Shaping an antibody interface against FliW

The target is the flagellar assembly factor FliW from Carboxydothermus hydrogenoformans: MFILRLFSPAFGEIEADESQIFSFPEGLPGFSHLKKFLLIRHRDNSPFFFLIAIDEPEIYFILIEPSRLLADYHVELSCEQQGLLHLSEETPVLSLNIVRIPPEAKEMIINLKAPVVFNLQEKIARQIILDADYPVRYPIPLSKVKEKADAGTK

The starting binder is an antibody Fv, numbered sequentially along each chain: VH: QVQLQQSGPGLVKPSQTLSLTCAISGDSVSSREAAWNWIRQSPSRGLEWLGRTYYRQNWMNDYAESVKSRITINPDTSKNQFSLQLNSVTPEDTAVYYCARDLYMTGFTNGAFDIWGQGTMVTVSS VL: DIQMTQSPSSLSASVGDRVTITCRTSQTINSYLHWYQQKPGKAPKLLIYAVSTLQSGVPSRFSGSGSGTDFTLTISSLQPEDFATYYCQQSDTFGQGTKVEIK

A model of the two together, with the target as the first chain:
Amino acid sequence: MFILRLFSPAFGEIEADESQIFSFPEGLPGFSHLKKFLLIRHRDNSPFFFLIAIDEPEIYFILIEPSRLLADYHVELSCEQQGLLHLSEETPVLSLNIVRIPPEAKEMIINLKAPVVFNLQEKIARQIILDADYPVRYPIPLSKVKEKADAGTK
Amino acid sequence: QVQLQQSGPGLVKPSQTLSLTCAISGDSVSSREAAWNWIRQSPSRGLEWLGRTYYRQNWMNDYAESVKSRITINPDTSKNQFSLQLNSVTPEDTAVYYCARDLYMTGFTNGAFDIWGQGTMVTVSS
Amino acid sequence: DIQMTQSPSSLSASVGDRVTITCRTSQTINSYLHWYQQKPGKAPKLLIYAVSTLQSGVPSRFSGSGSGTDFTLTISSLQPEDFATYYCQQSDTFGQGTKVEIK
Repeated sequence: MFILRLFSPAFGEIEADESQIFSFPEGLPGFSHLKKFLLIRHRDNSPFFFLIAIDEPEIYFILIEPSRLLADYHVELSCEQQGLLHLSEETPVLSLNIVRIPPEAKEMIINLKAPVVFNLQEKIARQIILDADYPVRYPIPLSKVKEKADAGTK
Repeated sequence: QVQLQQSGPGLVKPSQTLSLTCAISGDSVSSREAAWNWIRQSPSRGLEWLGRTYYRQNWMNDYAESVKSRITINPDTSKNQFSLQLNSVTPEDTAVYYCARDLYMTGFTNGAFDIWGQGTMVTVSS
Repeated sequence: DIQMTQSPSSLSASVGDRVTITCRTSQTINSYLHWYQQKPGKAPKLLIYAVSTLQSGVPSRFSGSGSGTDFTLTISSLQPEDFATYYCQQSDTFGQGTKVEIK
């Protein structure tokens, strides 16, 4: 088990192990050169995660696990998309959605069209544009997110 | 109300440098939600993306491989502008040149050019 | 690199016609596909972004769909102002264009 140490302006000093590191073979849109990211849950029982670029730790994304907020949201990958992630029926998978919280806004915006899908076995990940007609900008009140997160800590 | 206003010469001699400027009103060249692009259009090649400049933690540039060795795109925060310089031009660089805003949301990349300048016809000829 | 091919290269249509334009990519795209309209002497105008989302101010007769490598732009009832050239785009690559002309 390796302990990775890096400094991020937003997070300070971070200690993480290799199980938290994911390879992004094509990076993320606008950051195609960033191939390795550290995935950290915000806090115990938080629906939020941070995805931090290892080579440029000032660059990070906020992710949310949608299943705790959106019961009808389903990530269905095509055979081709499953192949890009090296997925089989038994492969453990995590799907998270990028969010943005605009300044002064009381809501966050979720990208439901393009989740980030993690192959937890091979430690690879990709942002996948779903075939289903989900919105790329889905607003949700921050108060509703906090209420569901607090309820989940029981 | 975001507008892009282009300026620069329309005639450039072969082997010289093509130089264009795009002035931004209603937005900031240092916006963390945007990228600032140059795109050209010719009858033979159609629409061709050349490159972009944008600010995240630092100023970043992406250039198309076809022009990477000859292109420079620079922001000017004091004038709220960005420029294109294309060195060693040939008649094959004759095109209408556009500047365009690419709207990136923090944590999202739409990659859509939602605001365009008016276009500048540049002819490379002796 | 990704190549994008539009079909048809040109078409003739009448006001009121349903028009469908396709864009095929050489491989599954990991970026959003967008659609533009361009009239002679003017800059392109964004119509649809992220495959199917209408840009603000664009009439509802325009729609986009598709996934994988195959995408379509549909004009449900062609209007006189819709005679133009249409382009698809993803990342830094544009299609070659489809010219829609008066029959």

The site mixes hydrophobic and charged surfaces. Heavy-chain CDR-H3 lies against FliW's strand residues Ile98 to Arg100, Ile109 and Ile110, while CDR-H2 meets loops at Phe31 and Glu58. The light chain covers FliW's Ile129, Asp131 and Val136. All structures and binding effects here are computed, not measured.

1. The first round tries light-chain Asn30Tyr/Tyr32Phe. Asn30 hydrogen-bonds to FliW's Glu26, while Tyr32 bonds to its Asn111 and rests against Ala114, Ile129 and Val136. How should this variant rank against the starting design? Far below it, by prediction. No reliable pose emerges. Losing the Tyr32 hydroxyl or crowding position 30 could be responsible, but the pair cannot be separated.

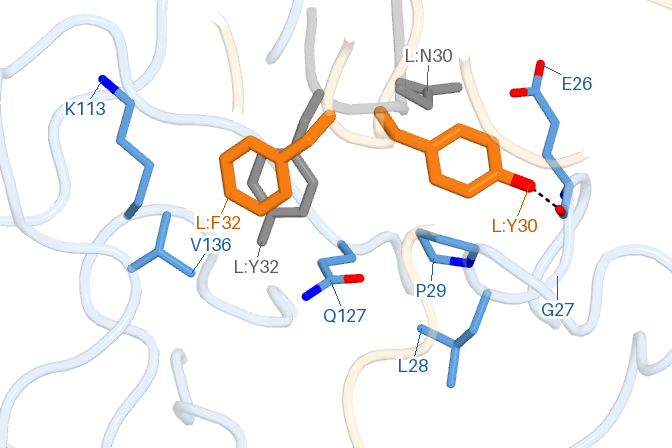
Light-chain Asn30Tyr/Tyr32Phe, with old side chains in gray, new ones in orange, and FliW residues including Glu26 and Val136 in blue. Only one of the repeated predictions is pictured each time, with dashes for its possible hydrogen bonds; the discussion ignores those that don't recur across predictions.

2. Next comes heavy-chain Gln57Ser/Met105Glu. Gln57 hydrogen-bonds to the backbone of FliW's Glu58, and Met105 lies against the target's Arg100 and Arg137. Does the variant bind less well than the running best? No, it is predicted to bind better, and both mutations are kept. Ser57 makes a backbone hydrogen bond to FliW's Glu56, and Glu105 forms a salt bridge with Arg137. An acid plausibly suits those arginines better than methionine, though either mutation may contribute.

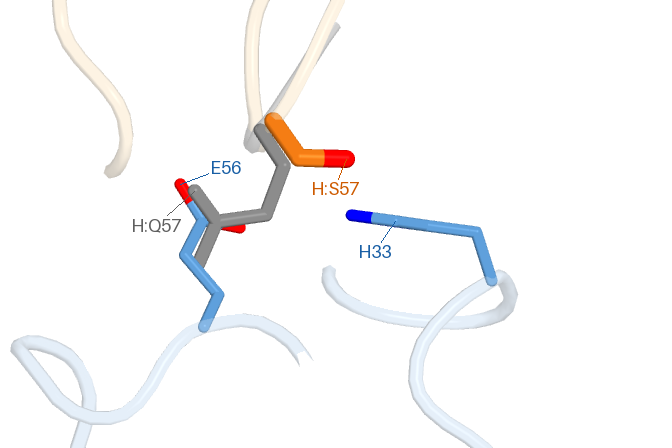
Heavy-chain Gln57Ser near FliW's His33 and Glu56, with the old binder laid onto the new pose.

3. Heavy-chain Glu105Met is paired with light-chain Asn30Ile. Glu105 holds FliW's Arg137, and Asn30 now hydrogen-bonds to the backbone of its Ile129. Might this variant bind more poorly? Yes, poorer binding is expected. The pose shifts, placing Met105 against FliW's Phe31 and Ile30 against Glu26. Neither hydrophobic side chain can reproduce the polar contact it replaces, which may explain the decline.

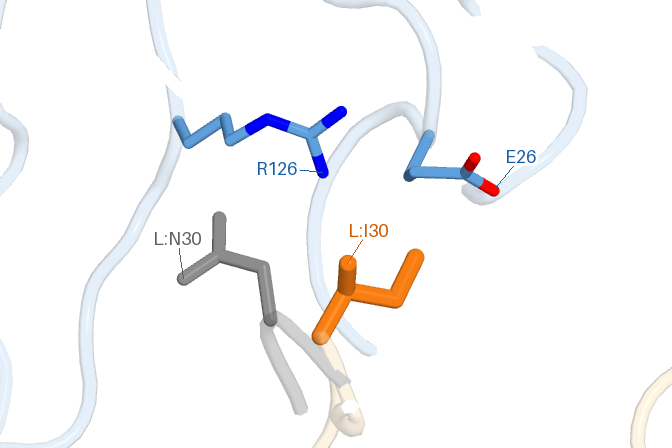
Light-chain Asn30Ile near FliW's Glu26 and Arg126, with the old binder laid onto the new pose.

4. Light-chain Ser52Asn changes a CDR-L2 residue that only grazes FliW's Asp133. Where should it rank against the running best? About level in predicted binding, so serine stays. Asn52 reaches Asp133 with a hydrogen bond, while other contacts come and go. Such a bond may offer little more than the water it displaces.

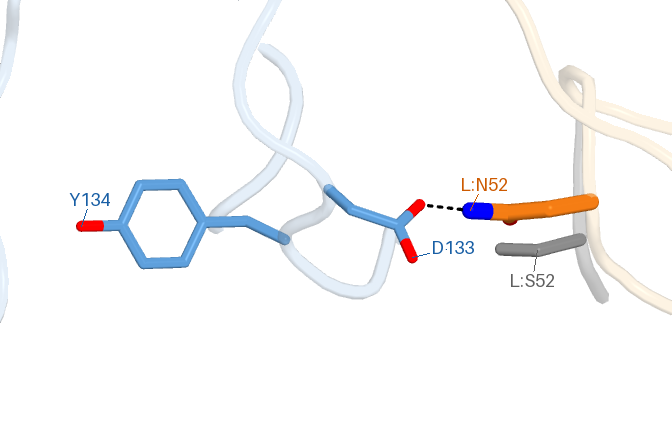
Light-chain Ser52Asn beside FliW's Asp133 and Tyr134.

5. Light-chain Tyr32Gln replaces the CDR-L1 ring that touches FliW's Ile129 and Val136 and hydrogen-bonds to Asn111. Does the variant bind less well? Yes, it is predicted to bind far less well, and no dependable pose is found. Glutamine can hydrogen-bond, but it probably cannot replace tyrosine's broad ring and precisely placed hydroxyl.

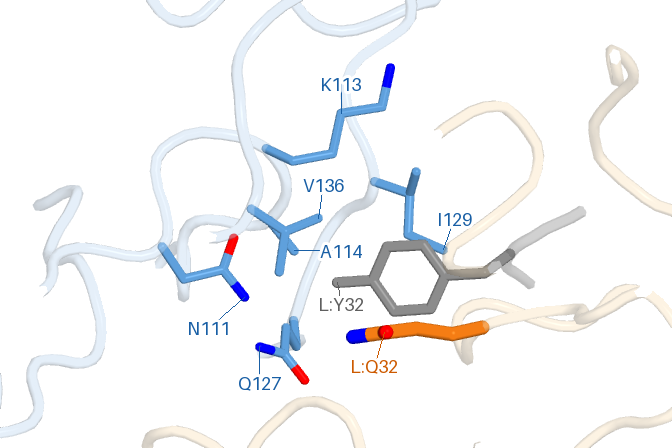
Light-chain Tyr32Gln among FliW's Asn111, Ile129 and Val136.

6. Heavy-chain Asn110Trp enlarges a CDR-H3 residue resting on FliW's Pro29. Might poorer binding be expected? No, the prediction is better binding, and the mutation carries forward. Trp110 spans the target's Pro29 and Gln127, and heavy-chain Tyr104 gains a hydrogen bond to the Pro29 backbone. The indole probably covers surface that asparagine cannot reach.

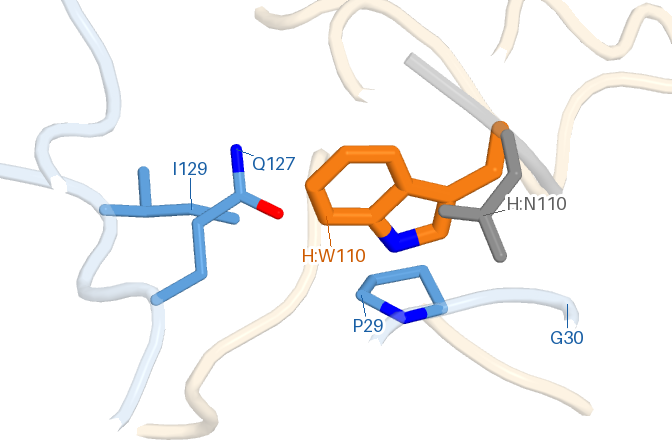
Heavy-chain Asn110Trp near FliW's Pro29, Gln127 and Ile129.

7. This round combines heavy-chain Phe108Ile with light-chain Thr28Asn. Phe108 nestles among FliW's Ile98, Val99, Arg100, Ile109, Ile110, Asn111 and Val136, whereas Thr28 just brushes Glu80. How should the variant rank? Far below the running best in modelled binding. The pose shifts, Ile108 retains only the target's Asn111 and Val136, and Asn28 makes little contact. Lost aromatic packing is a likely cause, although this round does not isolate it.

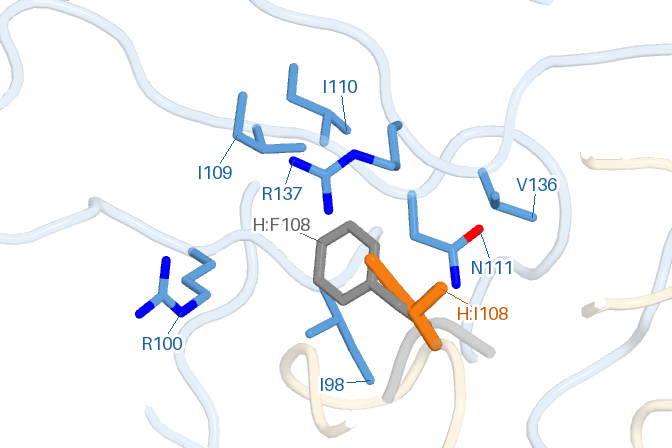
Heavy-chain Phe108Ile among FliW's Ile98, Ile109, Asn111 and Val136.

8. Heavy-chain Gly107Trp comes with light-chain Thr28Lys. The Gly107 backbone hydrogen-bonds to FliW's Asn111 and Gln127, and Thr28 sits at the edge of Glu80. Does this variant bind less well? Probably, though the prediction is uncertain, and neither mutation is kept. Trp107 meets FliW's Phe61, Ile98 and Arg100, and Lys28 forms a salt bridge with Asp131. However, position 107 loses its bond to the target's Gln127, and heavy-chain Tyr104 leaves Pro29. The added bulk may disturb CDR-H3 enough to outweigh the gains.

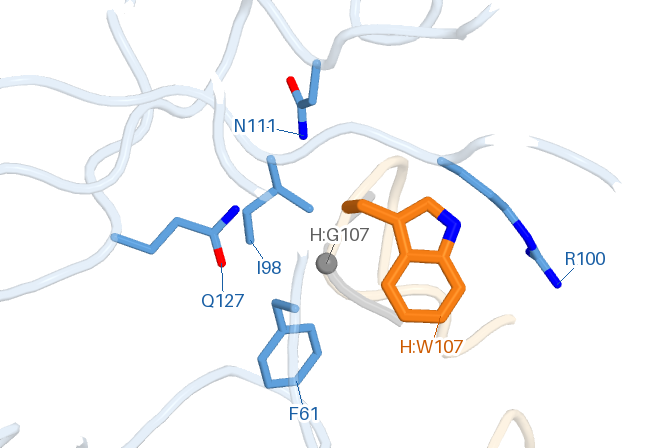
Heavy-chain Gly107Trp near FliW's Phe61, Ile98, Arg100 and Asn111.

9. Heavy-chain Met60Asn/Glu105Tyr alters two loops. Met60 leans on FliW's His33, while Glu105 now forms salt bridges with Arg100 and Arg137. Might the variant bind more poorly? Yes, far poorer binding is expected. Without a trustworthy pose, new contacts cannot be assigned. Removing the negative charge is a plausible cause, and lost packing at position 60 may add to it.

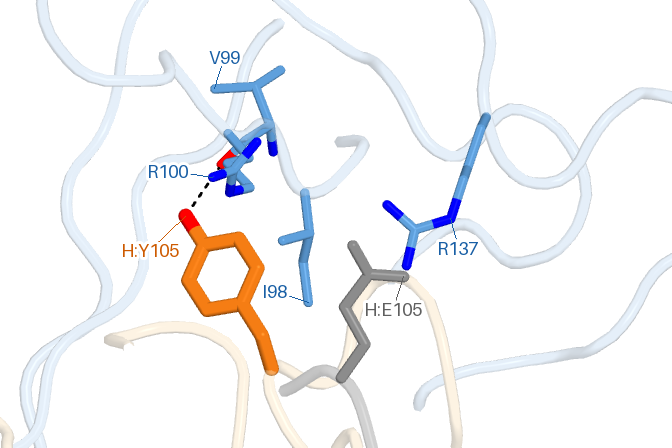
Heavy-chain Glu105Tyr beside FliW's Arg100 and Arg137.

10. Heavy-chain Met60Tyr and light-chain Thr28Arg replace the methionine on FliW's His33 and the threonine skimming its Glu80. Where should this pair rank? Above the running best in predicted binding, so both are kept. Tyr60 stays against the target's His33 and adds a hydrogen bond to Glu56. Arg28 lies along FliW's Gln81 and forms a salt bridge with Asp131. Both seem suited to their acidic neighbors, but their separate contributions are unknown.

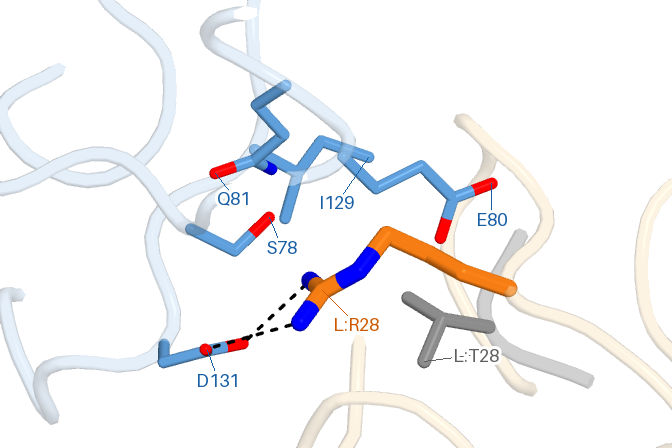
Light-chain Thr28Arg near FliW's Glu80, Gln81 and Asp131.

11. Heavy-chain Phe108Asn removes the ring from the largely hydrophobic patch around FliW's Ile98 and Ile110. Does the variant bind less well? Yes, its computed binding is weaker. The pose shifts, and Asn108 instead hydrogen-bonds to the target's Gln127 and the backbone of Pro29. As a lone mutation, it suggests that these bonds cannot repay the lost packing.

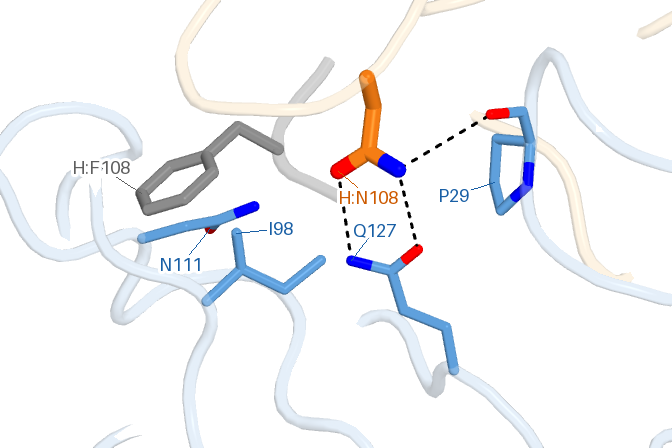
Heavy-chain Phe108Asn near FliW's Pro29, Ile98 and Gln127, with the old binder laid onto the new pose.

12. Heavy-chain Phe108Asp puts an acid where the ring touches that same patch, including FliW's Arg100. Might it bind more poorly? Yes, weaker binding is expected. Asp108 forms a salt bridge with the target's Arg137 and touches Val136, but loses the strand contacts. Even with a partner for its charge, aspartate appears a poor substitute for the ring.

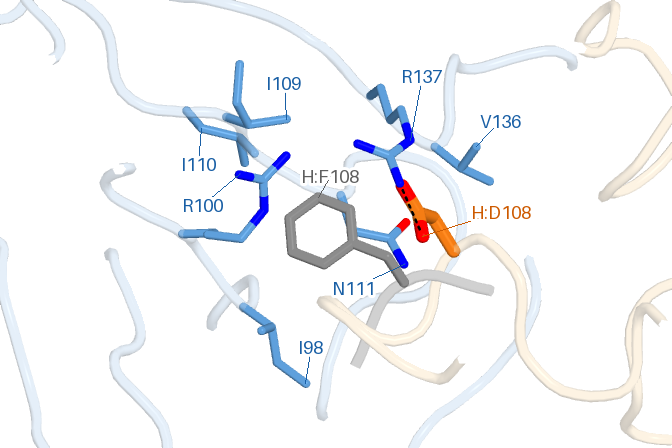
Heavy-chain Phe108Asp among FliW's Ile98, Arg100, Val136 and Arg137.

13. Heavy-chain Trp110Val shrinks a side chain now touching FliW's Pro29, Gln127 and Ile129. How should it rank? Below the running best, by prediction. Val110 merely grazes the target's Val136, and heavy-chain Tyr104 loses its hold on Pro29 and Gly30. Hydrophobicity alone seems insufficient here without tryptophan's reach.

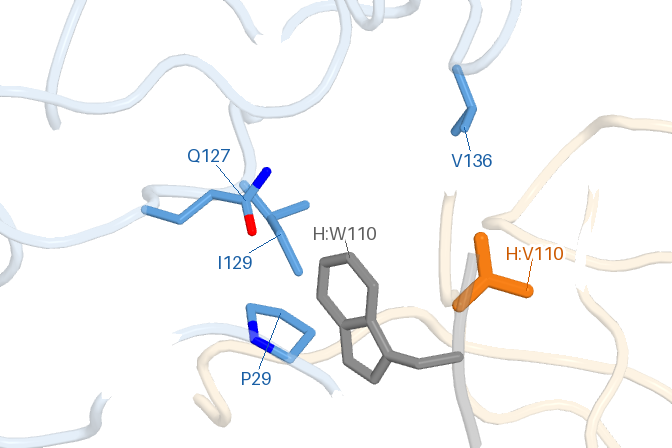
Heavy-chain Trp110Val near FliW's Pro29, Gln127, Ile129 and Val136.

14. In heavy-chain Ser57Met/Thr109Ile, the outgoing serine hydrogen-bonds to FliW's Glu56, and the threonine scarcely reaches Val136. Does the variant bind less well? No, it is predicted to bind better, and both mutations stay. Met57 stretches across the target's Glu56, Glu58 and Ile59, while Ile109 settles against Val136. The added packing may outweigh the losses, which include the salt bridge from heavy-chain Glu33 to FliW's Arg100.

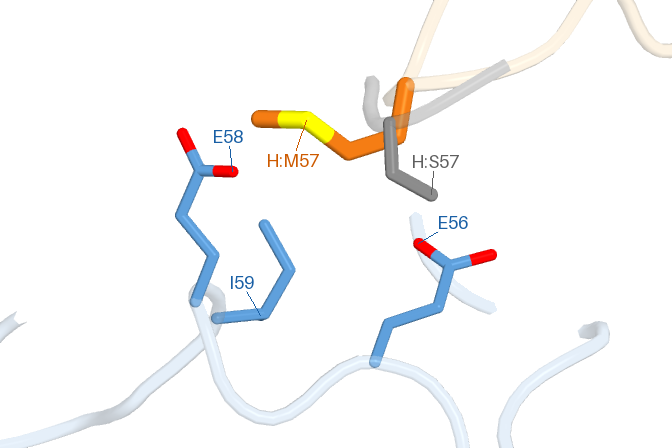
Heavy-chain Ser57Met beside FliW's Glu56, Glu58 and Ile59.

The overall best design carries heavy-chain Gln57Met/Met60Tyr/Met105Glu/Thr109Ile/Asn110Trp and light-chain Thr28Arg. It has a confidently modelled interface and is predicted to bind far better than the start: VH: QVQLQQSGPGLVKPSQTLSLTCAISGDSVSSREAAWNWIRQSPSRGLEWLGRTYYRMNWYNDYAESVKSRITINPDTSKNQFSLQLNSVTPEDTAVYYCARDLYETGFIWGAFDIWGQGTMVTVSS VL: DIQMTQSPSSLSASVGDRVTITCRTSQRINSYLHWYQQKPGKAPKLLIYAVSTLQSGVPSRFSGSGSGTDFTLTISSLQPEDFATYYCQQSDTFGQGTKVEIK

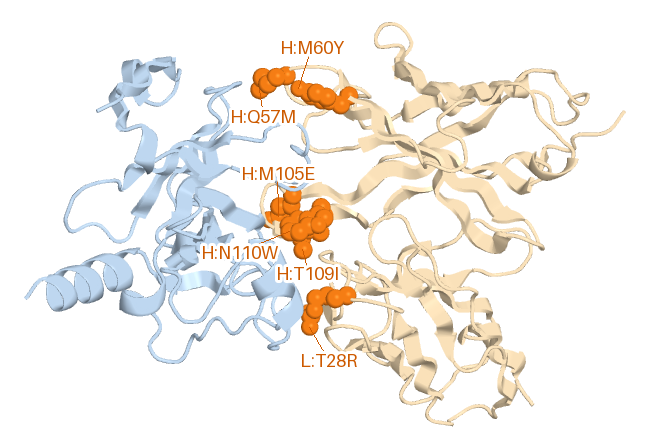
The final complex, with FliW in pale blue, the binder in pale orange and side chains that differ from the start as orange spheres.

Against FliW, the predictions favor an aromatic core. Heavy-chain Phe108 covers the hydrophobic strands, heavy-chain Trp110 spans the target's Pro29 and Gln127, and light-chain Tyr32 combines packing with a hydrogen bond to FliW's Asn111. Single mutations support each of these choices.

Around that core, the evidence comes from paired mutations. It favors an acid at heavy-chain 105 facing FliW's Arg100 and Arg137, and arginine at light-chain 28 facing its Glu80 and Asp131. Heavy-chain Met57, Tyr60 and Ile109 supply further packing. The predictions argue against smaller or nonaromatic side chains in the core. More tentatively, they discourage removing the charge at heavy-chain 105, adding bulk at heavy-chain Gly107, or making light-chain Asn30 hydrophobic.